# Reading the interface between a minibinder and a DUF3244 domain

A tyrosine on one strand of the target offers its aromatic ring to two binder side chains at once, a methionine and a phenylalanine. The target is a bacterial DUF3244 domain-containing protein, and its partner is a 72-residue minibinder. All structures and outcomes here are computed by a structure prediction model rather than measured, so real binding may differ.

Target sequence: MKIQKMKNLNLRMALLAMLLSGLSMQSIYAFSEATKNLPLNGRWESNTSRSLSPTPTASYDSQSIYIENPSPNCDITITVTSSTGEEVYRQTFSESQTAYMVIQTGNLPSGQYTLQMTNNQGDYLTGIFKI

Starting binder: MTLHAMAKPRSEDRITLIFFEEKDGNITLLDTLNVPVEEALAAIAEKVKEVGVDEVNVFYEGTRYSLRFEFQ

The two are predicted to dock like this:
Amino acid sequence: MKIQKMKNLNLRMALLAMLLSGLSMQSIYAFSEATKNLPLNGRWESNTSRSLSPTPTASYDSQSIYIENPSPNCDITITVTSSTGEEVYRQTFSESQTAYMVIQTGNLPSGQYTLQMTNNQGDYLTGIFKI
Amino acid sequence: MTLHAMAKPRSEDRITLIFFEEKDGNITLLDTLNVPVEEALAAIAEKVKEVGVDEVNVFYEGTRYSLRFEFQ
């Protein structure tokens, strides 16, 4: 392993990890997949009083839906429904788990699905995605 | 179980890493680190080893990077 200032972005980090934690790495394998935007539409007003917090956003890839919620303040129920109306996923995340949510979809048949997010204050967001 | 990390640049030379565990449909926040960018990969590798997995999904600028580590 070489120590070079600024030429190897992670060289210093790898050396430090080996010295301090006893890490020994033979190789790193990497695979990447771009995420697609999952547009959400509806009414989401469950922010703290007078805060201009952004609403939740969603993206997806071949494996999952990824939801970021910048202002966790209530429990959120996530459902996914097939084009025939079959509910294929339902989970309620407690407020403390709602900052980042992952819904595994990799085992679902190809097709069009509807994501719905609801909370106990009457807010909802829906979006359509195709896998 | 699956380890995820959101990698959010905060400045030209610092990045925030937010680690989540996903197990049986449950999401648990594990840690939040703010590190120099050049230390990000080592911090990710250290968390992967600490958790006891060999893979992590790192979300950075609209792309999921699935990293697999071989430790000796």

That tyrosine is target Tyr100, part of a surface that meets the binder's first three strands. The binder's fifth strand and its flanking loops pair backbone to backbone with the target from Ser24 to Thr35. Each trial alters the working design, meaning the best variant so far, and is judged against it.

## Around the paired strands

What happens when F59Y and E70K are made together? Binder Phe59, on the fourth strand, rests against target Tyr66. Binder Glu70, in the tail, pairs with the backbone of target Gln26 and Ser27 and hydrogen bonds to Ser27 and Tyr29.

Result: The pair is disfavored by the calculation. The variant cannot be placed reliably on the target, so there are no new contacts to interpret, and neither substitution can be blamed alone.

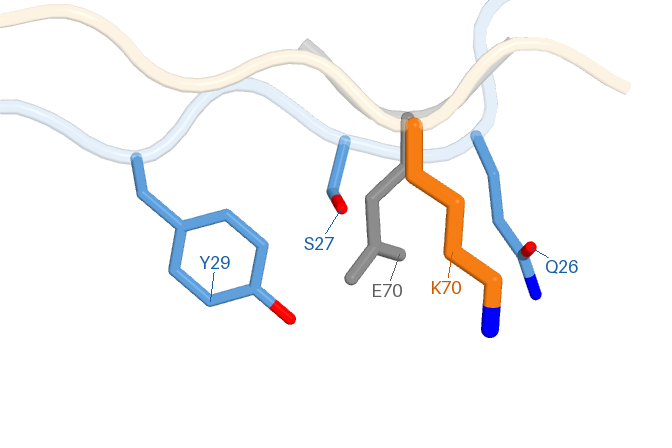
E70K laid onto the earlier design's pose, with the old side chain gray, the new one orange, and target Gln26, Ser27 and Tyr29 blue. The close-ups each come from a single predicted structure, whose polar contacts are dashed; a bond that most other predictions lack is treated as absent in the text.

How do F20Y and Y65E fare together? Binder Phe20, on the second strand, lies against target Tyr100, while binder Tyr65, on the fifth, touches target Ser32.

Result: The calculation disfavors this combination. Binder Tyr20 touches target Tyr100 and Val102, and binder Glu65 forms salt bridges with target Lys5 and Arg12. However, the binder shifts, and its Met6 loses target Glu68 and Tyr100. The new charge pairs may not repay the lost packing, though the two substitutions cannot be separated.

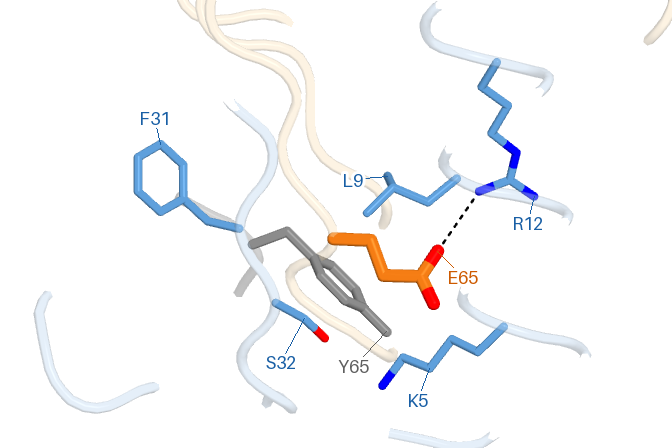
Y65E with target Lys5, Arg12, Phe31 and Ser32.

What does R64S do on the fifth strand? Binder Arg64 pairs with the backbone of target Glu33, forms salt bridges with target Glu33 and Asp61, and hydrogen bonds to target Tyr66.

Result: Serine is strongly disfavored. No dependable pose emerges, plausibly because a short, neutral side chain cannot tie the two acidic residues together.

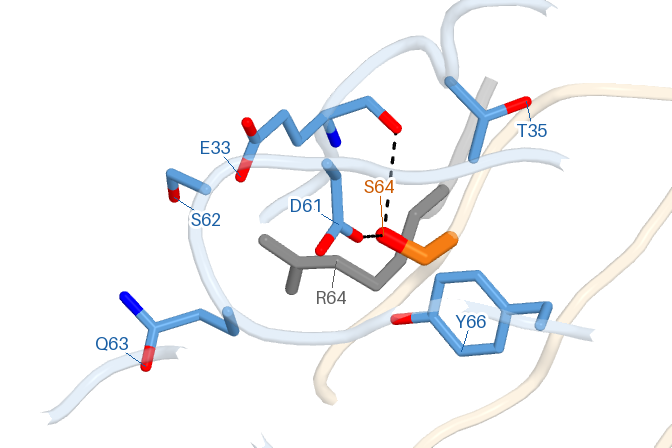
R64S with target Glu33, Asp61 and Tyr66.

What about R64K, which puts a different positive side chain between target Glu33 and Asp61?

Result: Lysine is disfavored, so the starting sequence remains the working design. Binder Lys64 keeps the backbone pairing and the links to target Asp61 and Tyr66, but loses the salt bridge to Glu33. Arginine's broad guanidinium group seems better suited to reaching both acids than lysine's single amino group.

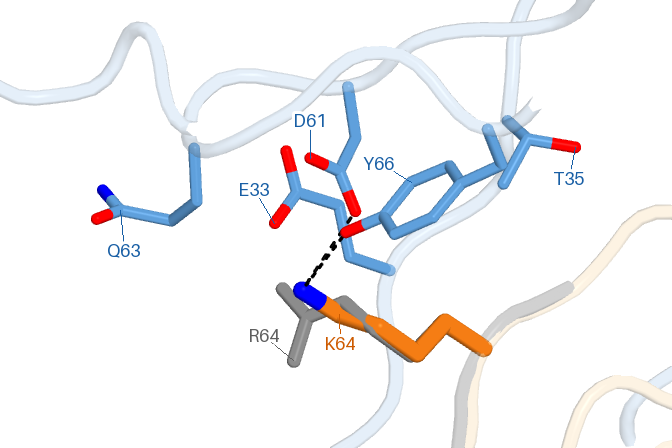
R64K, with the old binder laid onto the new pose, beside target Glu33, Asp61 and Tyr66.

## The third strand beside target Tyr100

How does I27T affect the third strand? Binder Ile27 leans on target Val102, and its backbone hydrogen bonds to target Gln97.

Result: Threonine is strongly favored by the calculation, and I27T enters the working design. Binder Thr27 packs against target Tyr100 and Val102 and hydrogen bonds to the Tyr100 backbone. Threonine is branched like isoleucine but smaller, and its hydroxyl probably lets it satisfy a backbone group at close range.

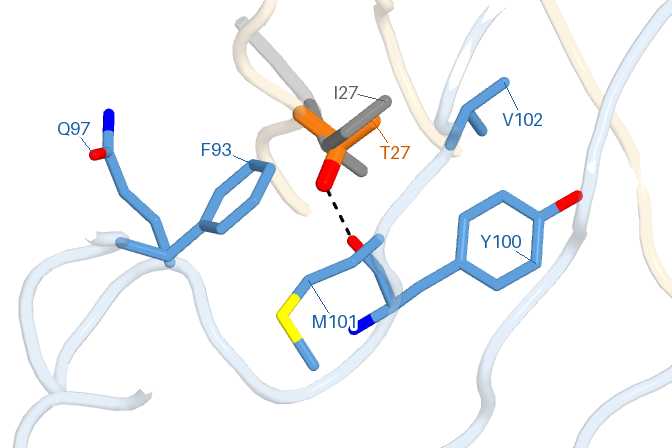
I27T with target Gln97, Tyr100, Met101 and Val102.

What follows from T27M, which replaces this threonine next to target Tyr100 and Val102?

Result: The calculation disfavors it by a wide margin. Binder Met27 still touches both residues, but the bond to the target backbone disappears. The pose moves, binder Gly25 and Asn26 lose their hydrogen bonds to target Gln91, and binder Ala45 leaves target Met18. A longer, nonpolar side chain appears to fit poorly here.

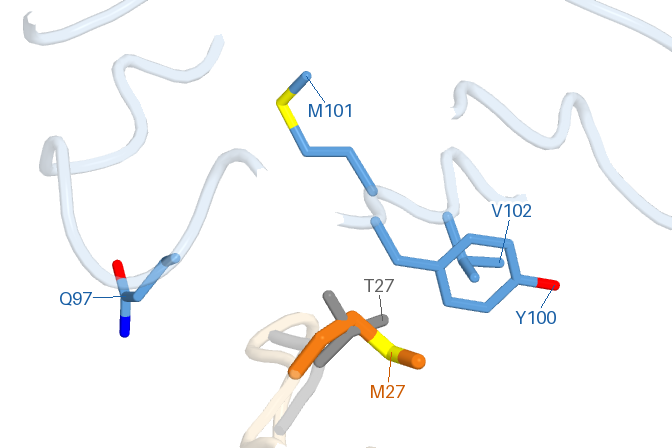
T27M with target Gln97, Tyr100, Met101 and Val102.

## The helix and the fifth strand

What comes of combining L41I and T63V? In the working design, Leu41 of the binder's helix contacts target Ala14 and Leu15. Binder Thr63, on the fifth strand, only grazes target Ser32 through Thr35.

Result: The calculation is indifferent, and neither substitution is kept. Binder Ile41 meets target Leu16 and Ala17, binder Val63 remains marginal, and binder Ala45 loses target Met18. The helix may simply trade one hydrophobic contact for another.

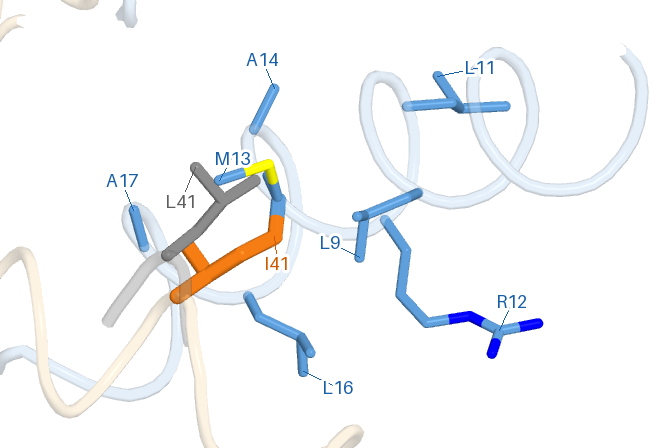
L41I with target Ala14, Leu16 and Ala17.

And T63I alone, placing a larger side chain where threonine skims target Ser32 through Thr35?

Result: This is essentially a tie, so threonine stays. Binder Ile63 reaches target Lys7 while binder Ala45 again loses target Met18, an exchange with no evident net benefit.

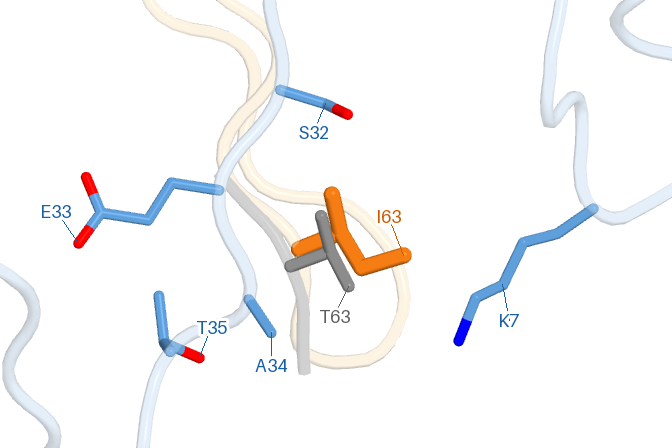
T63I with target Lys7 and Ser32 through Thr35.

## The face toward target Gln97, Tyr66 and Gln104

What does T28N do? Binder Thr28 sits on the third strand and has no consistent contact with the target.

Result: Asparagine is favored by the calculation and is carried forward. Binder Asn28 hydrogen bonds to target Gln97, although binder Ala45 loses target Met18. The amide extends farther than threonine's hydroxyl, which likely brings the glutamine within reach.

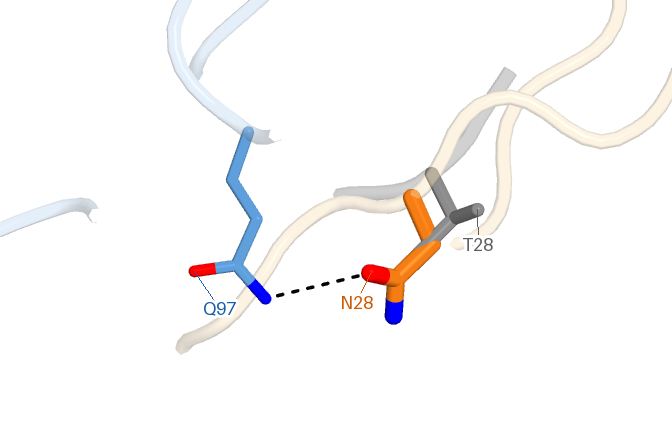
T28N with target Gln97.

How does the design respond to H4Y with F59L? Binder His4, on the first strand, just brushes target Val102, and binder Phe59 lies against target Tyr66.

Result: The calculation favors the pair, and both join the working design. Binder Tyr4 packs against target Tyr66 and Val102 and hydrogen bonds to Gln104, while binder Leu59 maintains contact with target Tyr66. New hydrogen bonds link binder Thr2, Gly25 and Thr27 to target Gln104, Tyr89 and Gln97, respectively, though binder Glu22 leaves target Val102. Tyrosine's larger ring and hydroxyl offer a plausible explanation, but neither substitution is tested alone.

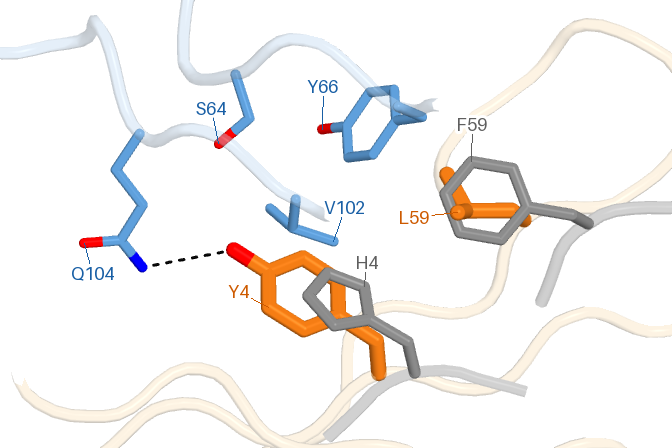
H4Y and F59L with target Ser64, Tyr66, Val102 and Gln104.

## Toward the target's N-terminal region

What is the effect of T63K, which adds a charge where binder Thr63 lightly touches target Ser32 through Thr35?

Result: Lysine is neither favored nor disfavored, and is not retained. It rests against target Glu33 without forming a salt bridge, and the binder's C-terminal end picks up contacts with target Ser24, Met25 and Gln26. Position 63 seems to care little which of the tested side chains it carries.

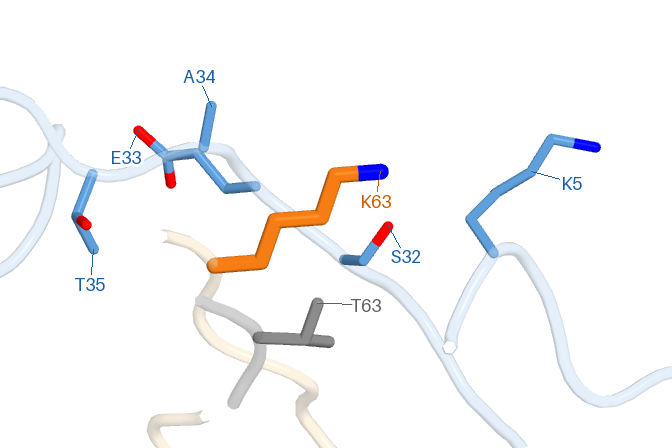
T63K with target Lys5 and Ser32 through Thr35.

How does Y60L compare? Binder Tyr60, on the fourth strand, nestles against Leu11, Arg12 and Leu15 of a target helix.

Result: The two come out about level, and tyrosine remains. Binder Leu60 has no lasting target contact, which suggests that this helix packing contributes little to predicted binding.

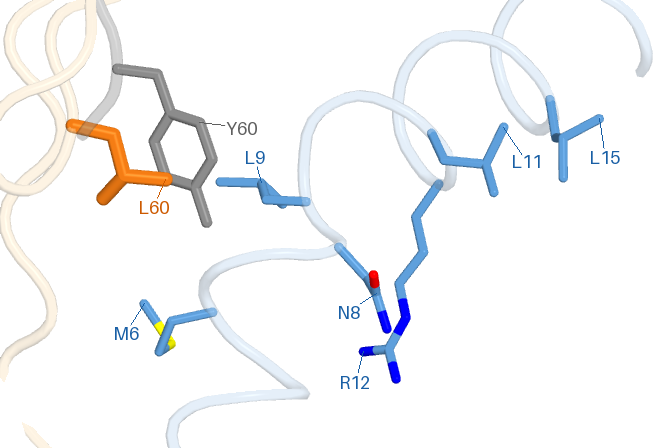
Y60L with target Leu11, Arg12 and Leu15.

What about I15V? Binder Ile15 belongs to the second strand and makes no persistent contact with the target.

Result: The calculation shows no real preference, leaving the working design unchanged. Valine also lacks a regular target partner. The binder's C-terminal end gains contacts with target Ser24 through Gln26, again without apparent benefit.

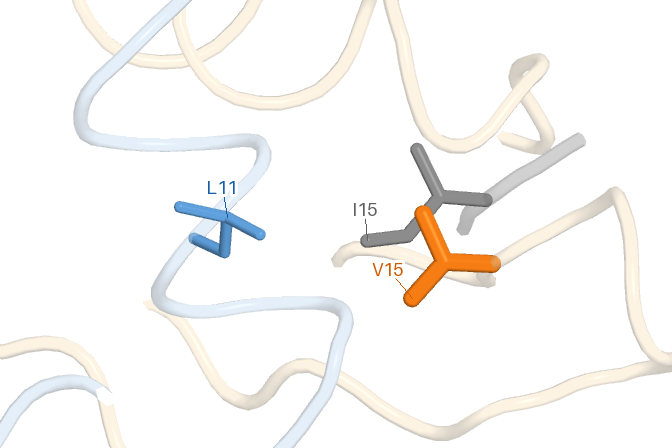
I15V with target Leu11.

What happens with Y65L, where the binder's tyrosine lies against target Ser32?

Result: The outcome is neutral, and leucine is not adopted. Binder Leu65 touches the same serine, so this contact does not seem to require an aromatic ring.

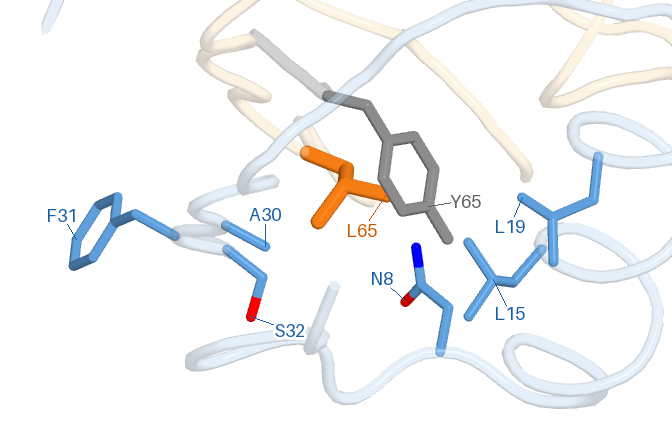
Y65L with target Ala30, Phe31 and Ser32.

## Beside target Val102 and Glu68

How does T27W fare? In the working design, binder Thr27 now packs against target Met101 and hydrogen bonds to the backbone of target Val102, while its own backbone bonds to target Gln97.

Result: Tryptophan is heavily disfavored by the calculation, and threonine stays. Binder Trp27 makes both hydrogen bonds and touches target Phe93 and Val102. Around it, however, binder Glu22, Gly25 and Asn28 lose their bonds to target Gln104, Tyr89 and Gln97, respectively. The bulky ring probably disturbs its neighbors, implying that small size matters here along with hydrogen bonding.

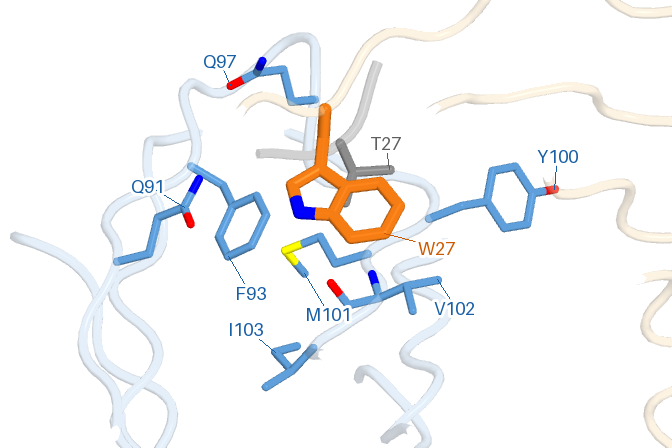
T27W with target Phe93, Gln97, Met101 and Val102.

What does K8H do on the first strand, where binder Lys8 forms a salt bridge with target Glu68?

Result: Little changes in the calculation, and lysine is kept. Binder His8 hydrogen bonds to the same glutamate, apparently an adequate replacement for the charge pair.

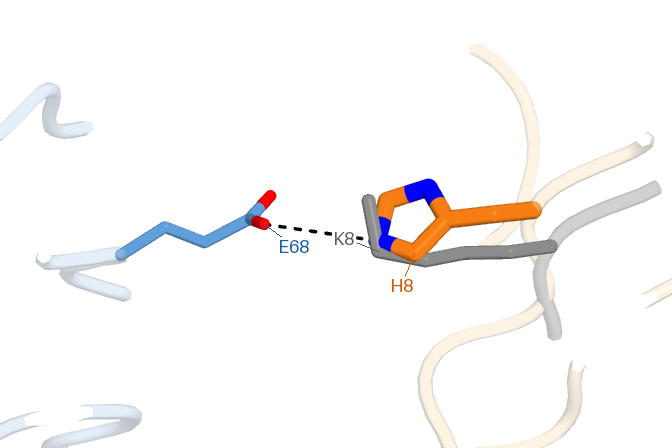
K8H with target Glu68.

## The whole interface

The best design overall carries H4Y, I27T, T28N and F59L. It is strongly favored over the start, and its interface is predicted with confidence.

Final binder: MTLYAMAKPRSEDRITLIFFEEKDGNTNLLDTLNVPVEEALAAIAEKVKEVGVDEVNVLYEGTRYSLRFEFQ

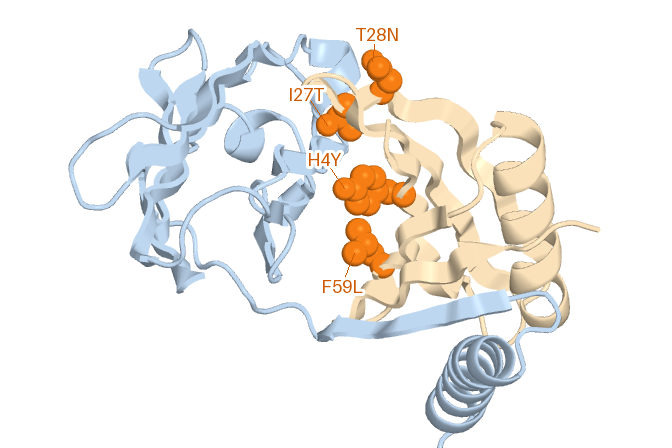
The final complex, with the target pale blue, the binder pale orange, and side chains that differ from the start as orange spheres.

The predictions favor a binder whose fifth strand pairs with the target's backbone, with arginine at position 64 bridging target Glu33 and Asp61. Beside target Tyr100 through Val102, they favor a small, hydrogen-bonding threonine at binder position 27, followed by an asparagine that reaches target Gln97. Binder Tyr4 and Leu59 are favored together against target Tyr66, while binder Met6, Ile18 and Phe20 give target Tyr100 a hydrophobic surface in the model.

Binder positions 8, 15, 41, 60 and 63 tolerate the alternatives tried, as does position 65 with leucine. The predictions argue against the combinations F59Y with E70K and F20Y with Y65E. Above all, they disfavor giving up the double salt bridge at binder position 64 or placing a larger, hydrophobic side chain at position 27.